Designing a minibinder against CGI-121

The target was the kinase binding protein CGI-121 from Euryarchaeota: MLTQEHGYTDEYDIIPVRVTIKDRAEFLDMIRKTGEKYGVTIVCLNRNMIAGFEHVKTALVHAIRAWREDRMIARSLEMEVLLYAAGTRQTGQIAPFGPENGINDCYLCIIPPKPEAVTSLLEGMEEVRDDDRSLMSEEKKSRLIQFFEVTSEELEVTGPDRLTDLICERCALLAVNR

The starting binder was: MTKKELKDIVLDAIKLKKSGKYKTYEEVAKALEKIHPQLKNDKDYQEVKKEKKPISQYVLKLYR

In silico complex, binder last:
Amino acid sequence: MLTQEHGYTDEYDIIPVRVTIKDRAEFLDMIRKTGEKYGVTIVCLNRNMIAGFEHVKTALVHAIRAWREDRMIARSLEMEVLLYAAGTRQTGQIAPFGPENGINDCYLCIIPPKPEAVTSLLEGMEEVRDDDRSLMSEEKKSRLIQFFEVTSEELEVTGPDRLTDLICERCALLAVNR
Amino acid sequence: MTKKELKDIVLDAIKLKKSGKYKTYEEVAKALEKIHPQLKNDKDYQEVKKEKKPISQYVLKLYR
Repeated sequence: MLTQEHGYTDEYDIIPVRVTIKDRAEFLDMIRKTGEKYGVTIVCLNRNMIAGFEHVKTALVHAIRAWREDRMIARSLEMEVLLYAAGTRQTGQIAPFGPENGINDCYLCIIPPKPEAVTSLLEGMEEVRDDDRSLMSEEKKSRLIQFFEVTSEELEVTGPDRLTDLICERCALLAVNR
Repeated sequence: MTKKELKDIVLDAIKLKKSGKYKTYEEVAKALEKIHPQLKNDKDYQEVKKEKKPISQYVLKLYR
């Protein structure tokens, strides 16, 4: 039995959820207050802009490292996660990666893991299964290709199933091109 | 260089970056060049490296 990347599971929790949001500002305030109550950072990443689990994991690994090494781009770890998920240092480009009014499918990220915070959050959310591979619509693929500027040549050479890997490369590139 | 060889190089680069082990582009590049030594003398790769672009953009070599 092989131990996988142990540091990732000790440092964060990722939970796919569905939540109906009537007021984005009130929702974000609830998230912030819950994080303060339990001494954790909570980020809600909109799955409309997230290629899958590996995309979230890549963003979290790099944001947490920047935080620990006191070299964050942003002033908060919450914002740092959004910047790495978007692969940009421009805070004006991250709004689509956060929650919006209406029905949201999100990756709920908790840093570090805190079961009590999860229990509290799930009172207002539905935990869902993470099976994104078979559910990535052509519309979502096109949106991601355009946002992350993935070229048709890259997809032709690597194969159509490698879009997530190409996106992760761009997000990780932000860490090394500071 | 064949399409398959180029694909293998790009996928290795992505794997190295996803590992989270490396702090700089240069560290990733050194690790990749150890696996694929021919890159040290490849002008198209060296240009991607010099500009610190996604290594996956090296695929443009096939389209020159």

Every structure and binding effect described here, however plausible, was predicted rather than measured.

1. The first candidate was Q57Y+L60K, in the binder's helix 5. Q57 grazed target E154 and R170, while L60 rested on target E153. My read on the pair: probably a loss in predicted affinity. No reliable pose emerged, so contacts could not explain the loss.

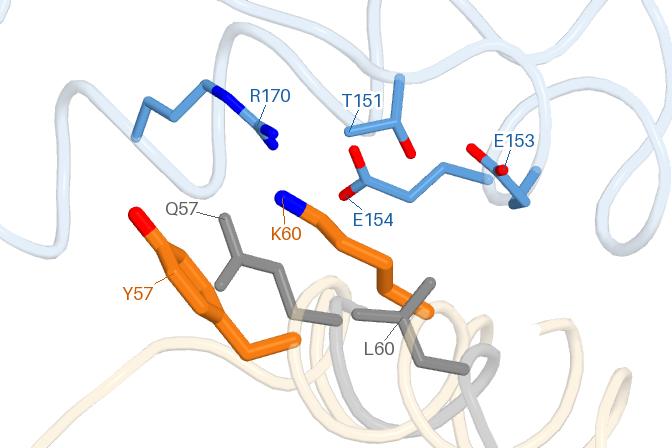
Q57Y+L60K overlaid on the earlier pose near target T151, E153, E154 and R170, with old side chains gray, new ones orange and target residues blue. The close-ups each come from a single predicted structure, whose polar contacts are dashed; the discussion ignores those that don't recur across predictions.

2. Next came L11S+G20E. In helix 1, L11 leaned on target R162, and the loop residue G20 hydrogen-bonded through its backbone to target R65. On this pair, predicted binding suffered. The binder's placement was uncertain, but serine may have offered too little packing surface, or the loop may have needed glycine's flexibility.

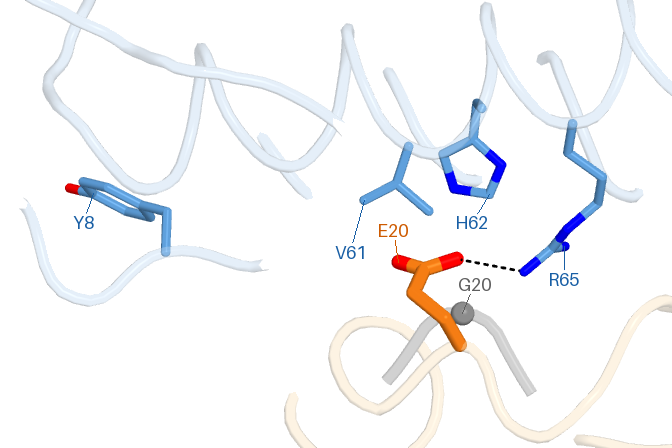
G20E beside target Y8, V61, H62 and R65.

3. V10T+K21Y changed a helix 1 valine lying against target T158 and a loop lysine that brushed target R65. With these mutations, the binder was predicted to grip worse. There was no dependable pose, though partly burying threonine's hydroxyl was one possible cost.

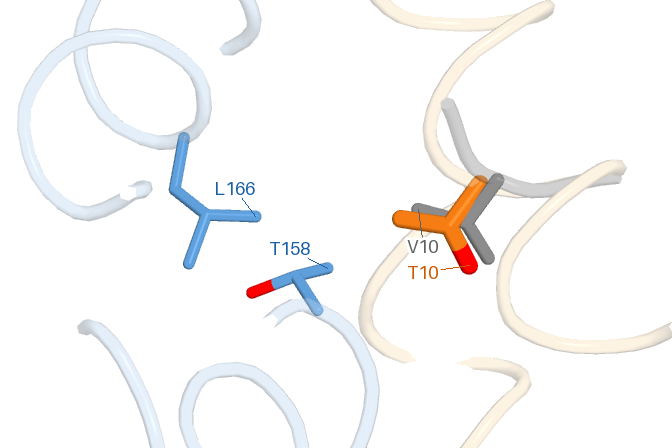
V10T with target T158 and L166.

4. In T24Y+V59Y, the loop threonine had skimmed target V176, and the helix 5 valine had nestled among target E153, E154 and V157. Predicted affinity diminished versus the working design. The complex could not be modelled confidently; tyrosine may have been too bulky for the valine's place.

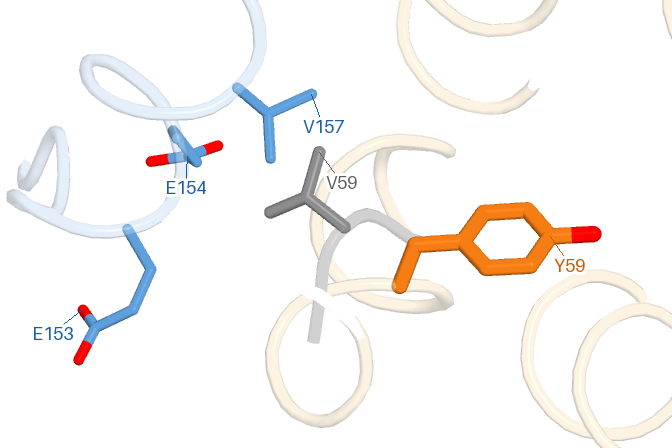
V59Y with target E153, E154 and V157.

5. S19E+S56N replaced two serines. S19, in helix 1, had no steady partner, whereas S56, in helix 5, hydrogen-bonded to target E154 and E169. My read here: probably weaker computed binding. No trustworthy pose resulted, but asparagine might not have reproduced the short hydroxyl's bonding geometry.

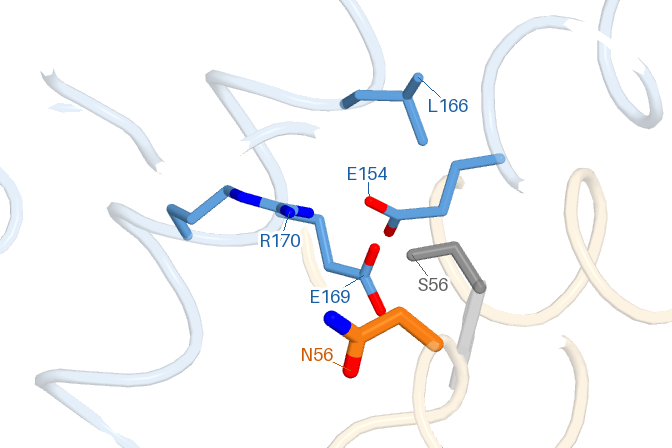
S56N among target E154, L166, E169 and R170.

6. S19F+K52S changed the unengaged S19 again, along with a loop lysine whose backbone hydrogen-bonded to target N177. Predicted binding was essentially unaffected. F19 settled against target K57, and S52 kept the bond, presumably because it did not require lysine's side chain. The starting sequence remained the working design.

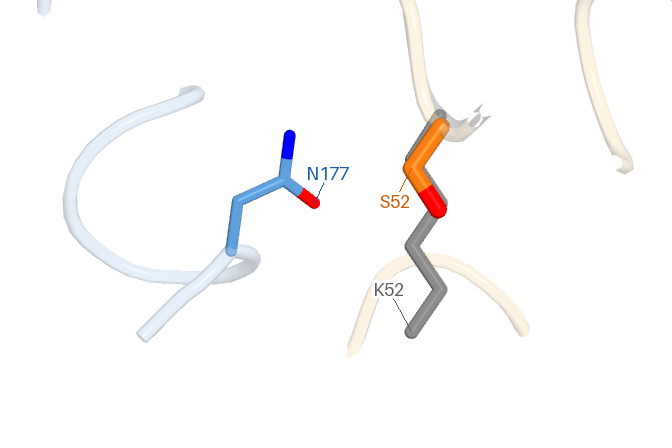
K52S beside target N177.

7. L6V+K18M lay in helix 1. L6 had no lasting target contact, while K18 formed salt bridges with target E54 and D165 and touched C168. With this pair, the binder was expected to grip better. V6 remained unengaged, M18 kept only the C168 contact, and binder L62 now met target V157. Exposed salt bridges often barely repay the cost of shedding water, so methionine may have suited this spot, though neither mutation was tested alone. This became the working design.

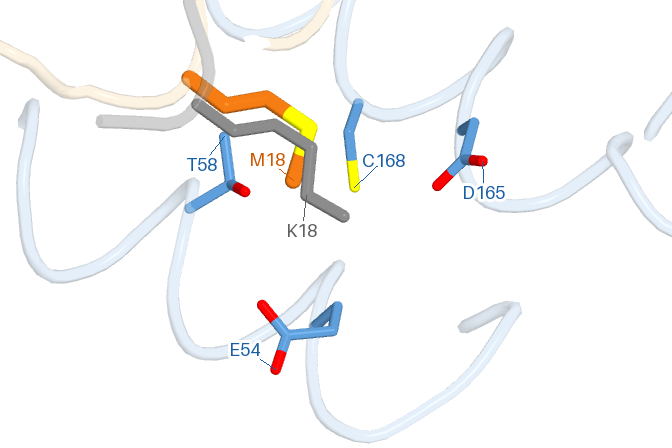
K18M with target E54, T58, D165 and C168.

8. K7W+K52L replaced the helix 1 lysine resting on target T158 and the loop lysine bonded to target N177. Computed affinity fell far below the working design's. No convincing pose was found. Since position 52 had tolerated serine, tryptophan's bulk was a plausible cause, although leucine could also have hurt.

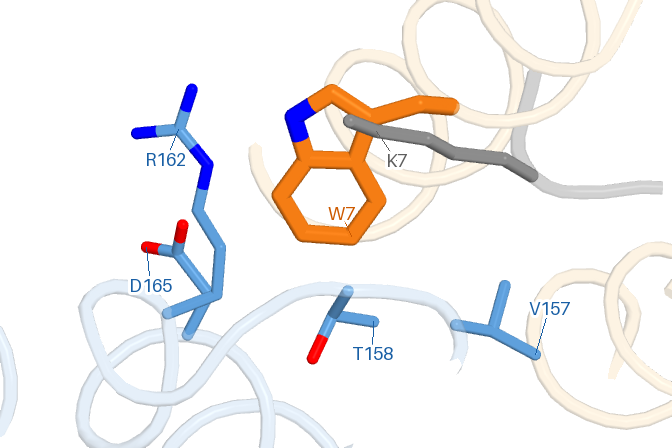
K7W near target V157, T158, R162 and D165.

9. K17R+I55M involved two partners of target E169: K17, in helix 1, through a salt bridge, and I55, in helix 5, through a backbone hydrogen bond. My read on this candidate: probably a large gain in predicted affinity. R17 gave up the bridge and lay against target A172 and V176, while M55 kept the backbone bond. Binder K7, L11 and M18 gained contacts with target V157, T158 and T58, respectively, although some contacts elsewhere disappeared. Broader packing along helix 1 may have helped, but the credit could not be divided. Both mutations joined the working design.

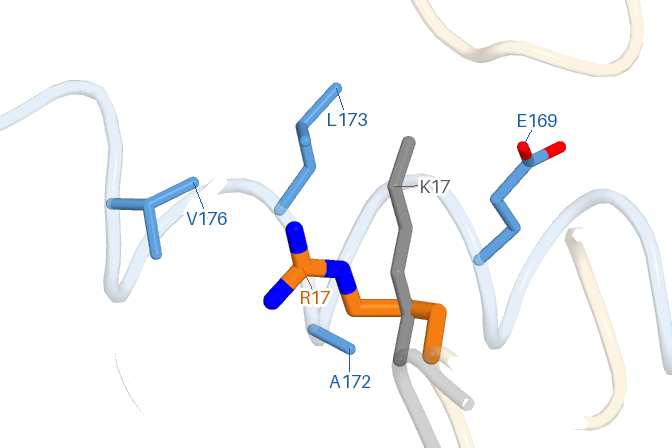
K17R with target E169, A172, L173 and V176.

10. R17G+S56K removed the arginine on target A172 and V176 and the serine bonded to target E154 and E169. Modelled binding suffered badly. G17 hardly reached the target, and K56 touched E154 but lost the hydrogen bonds and sat near the positive target R170. Lost packing, lost bonds and charge repulsion could all have contributed.

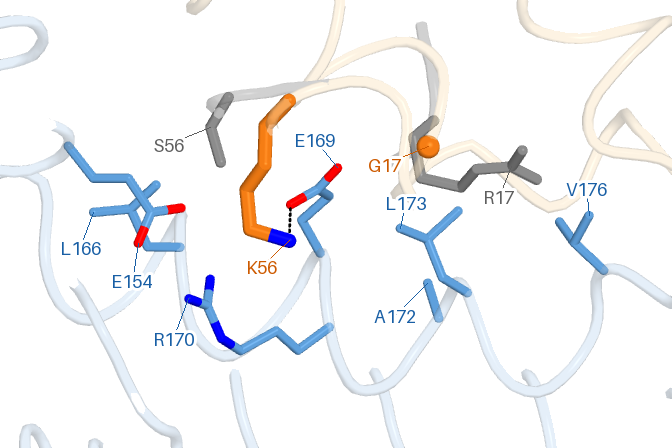
R17G+S56K with target E154, L166, E169, R170, A172, L173 and V176.

11. T24S+Q57L altered two peripheral residues: loop T24 grazed target V176, and helix 5's Q57 grazed target E154 and R170. The binder was predicted to grip about the same. S24 stayed marginal and L57 packed against E154, perhaps too near the rim to matter. Neither mutation was kept.

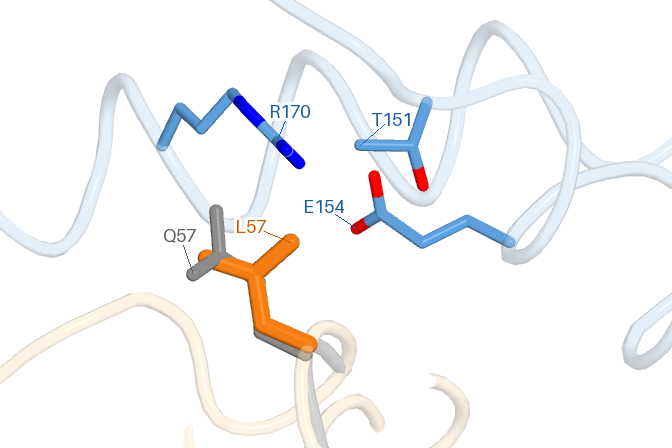
Q57L near target T151, E154 and R170.

12. L11G+L60I changed the helix 1 leucine on target T158 and R162 and the helix 5 leucine on target E153. Expected affinity dropped sharply from the working design. G11 scarcely reached R162, I60 had no steady contact, and binder K52 lost its bond to target N177. Reduced packing was a likely cause, and glycine may also have loosened the helix.

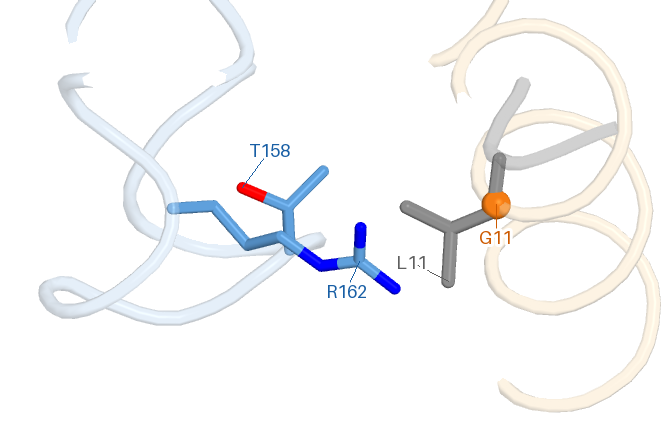
L11G with target T158 and R162.

13. In I14R+Q57K, the helix 1 isoleucine had rested on target E169, while Q57 had only skimmed target E154 and R170. My read: probably a large loss in predicted affinity. The pose was unresolved. Despite the nearby acidic residues, arginine may have fitted poorly at 14, or target R170 may have repelled the new lysine.

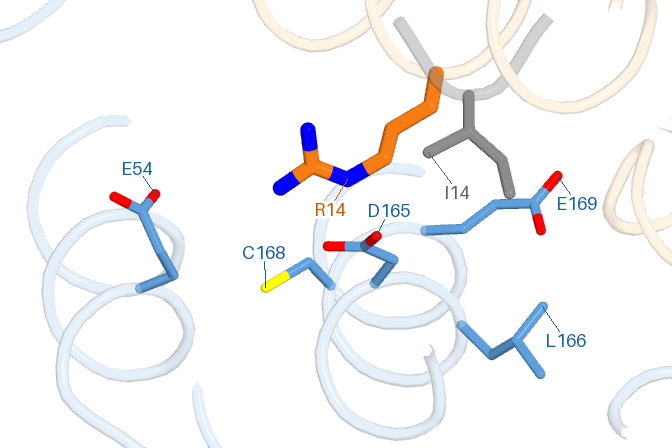
I14R among target E54, D165, L166, C168 and E169.

14. K7L+K23S exchanged the helix 1 lysine lying across target V157 and T158 and a loop lysine salt-bridged to target E69. Here, computed binding suffered. L7 held only T158, S23 lost the bridge, and binder L11 and M18 slipped off target T158 and T58, respectively. Either the missing charge pair or the thinner packing could have been responsible.

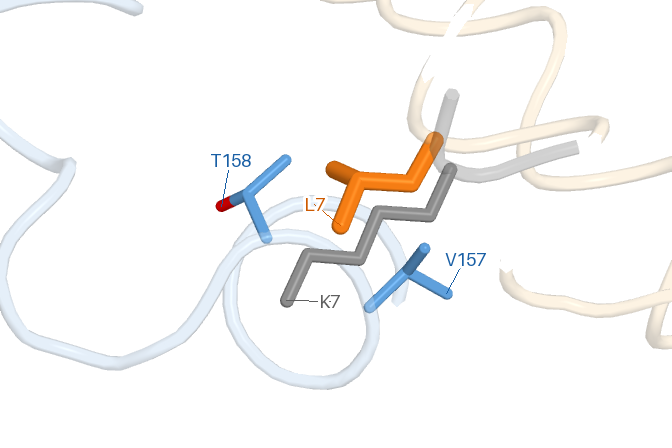
K7L with target V157 and T158.

15. K53L+L62A changed a loop lysine that brushed target L173 and the helix 5 leucine against target V157. With these, the modelled grip was far worse. L53 remained marginal, A62 lost its contact, and binder Y63 lost both its packing on target E153 and its hydrogen bond to E156. This suggested that L62 had helped seat the end of helix 5.

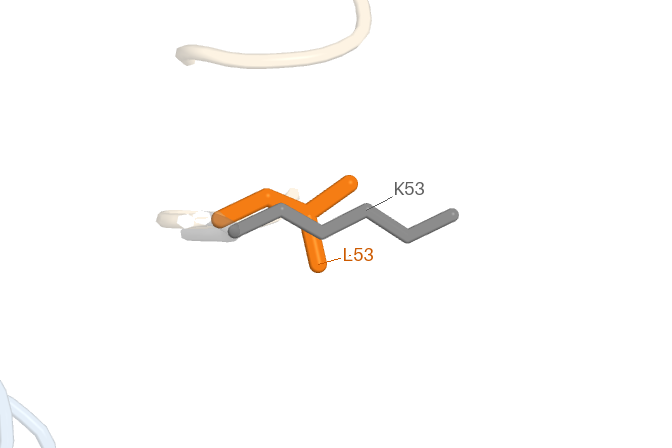
K53L, with no target residue close enough to draw.

16. K7R+H36Y paired the lysine on target V157 and T158 with a loop histidine lacking any steady target contact. Predicted affinity was roughly retained. R7 kept both contacts, probably because arginine offers a similar aliphatic stem, and Y36 gained none. The working design stayed unchanged.

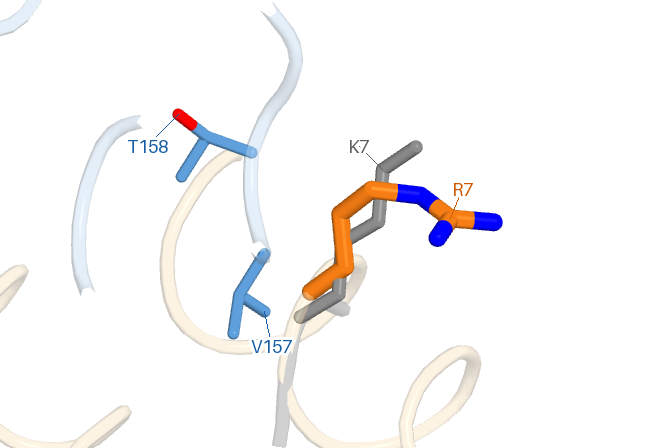
K7R with target V157 and T158.

17. K23R+P54L changed two loop residues: K23 paired with target E69, and P54 sat on target E169, R170 and L173. My read on these: probably no real difference in predicted binding. L54 preserved the proline's contacts, while R23 kept the salt bridge and also pressed against the positive target R65, where repulsion may have offset the added packing. Neither was carried forward.

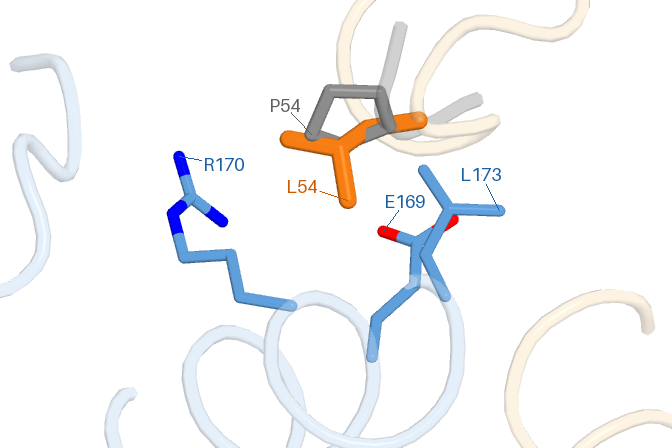
P54L with target E169, R170 and L173.

The best design was candidate 9, carrying L6V+K17R+K18M+I55M and predicted to bind far better than the start: MTKKEVKDIVLDAIKLRMSGKYKTYEEVAKALEKIHPQLKNDKDYQEVKKEKKPMSQYVLKLYR

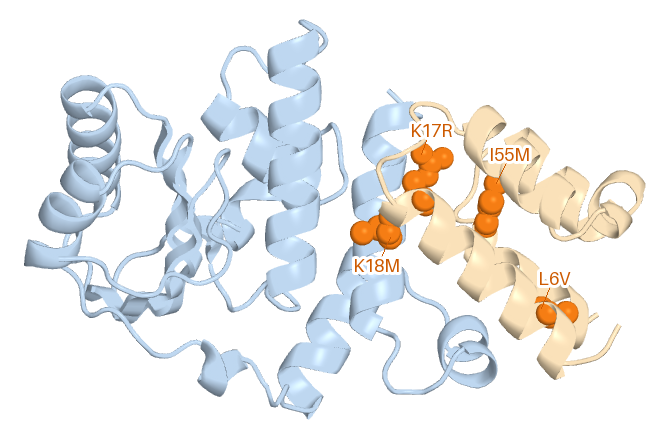
The final complex, with the target pale blue, the binder pale orange and the mutated side chains as orange spheres.

Overall, the predictions favored close packing by binder helices 1 and 5, though paired mutations left each position's role an inference. In helix 1, they favored lysine or arginine at 7 against target V157 and T158, leucine at 11 against T158 and R162, isoleucine at 14 against E169, arginine at 17 over A172 and V176, and methionine at 18 against T58 and C168.

In helix 5, they favored serine at 56, hydrogen-bonded to target E154 and E169, beside a backbone bond from binder M55 to that same E169. Binder V59, L60, L62 and Y63 covered the target stretch from E153 to V157. In the loops, the favored design kept glycine at 20, a positive residue at 23 for target E69, a backbone bond from 52 to target N177, and a nonpolar residue at 54.

The predictions disfavored candidates that shrank binder positions 11, 17 or 62, put bulky aromatics at 7 or 59, or replaced S56 or L60. They also disfavored those adding positive charge at 14, 56, 57 or 60, however inviting the target's acidic surface looked.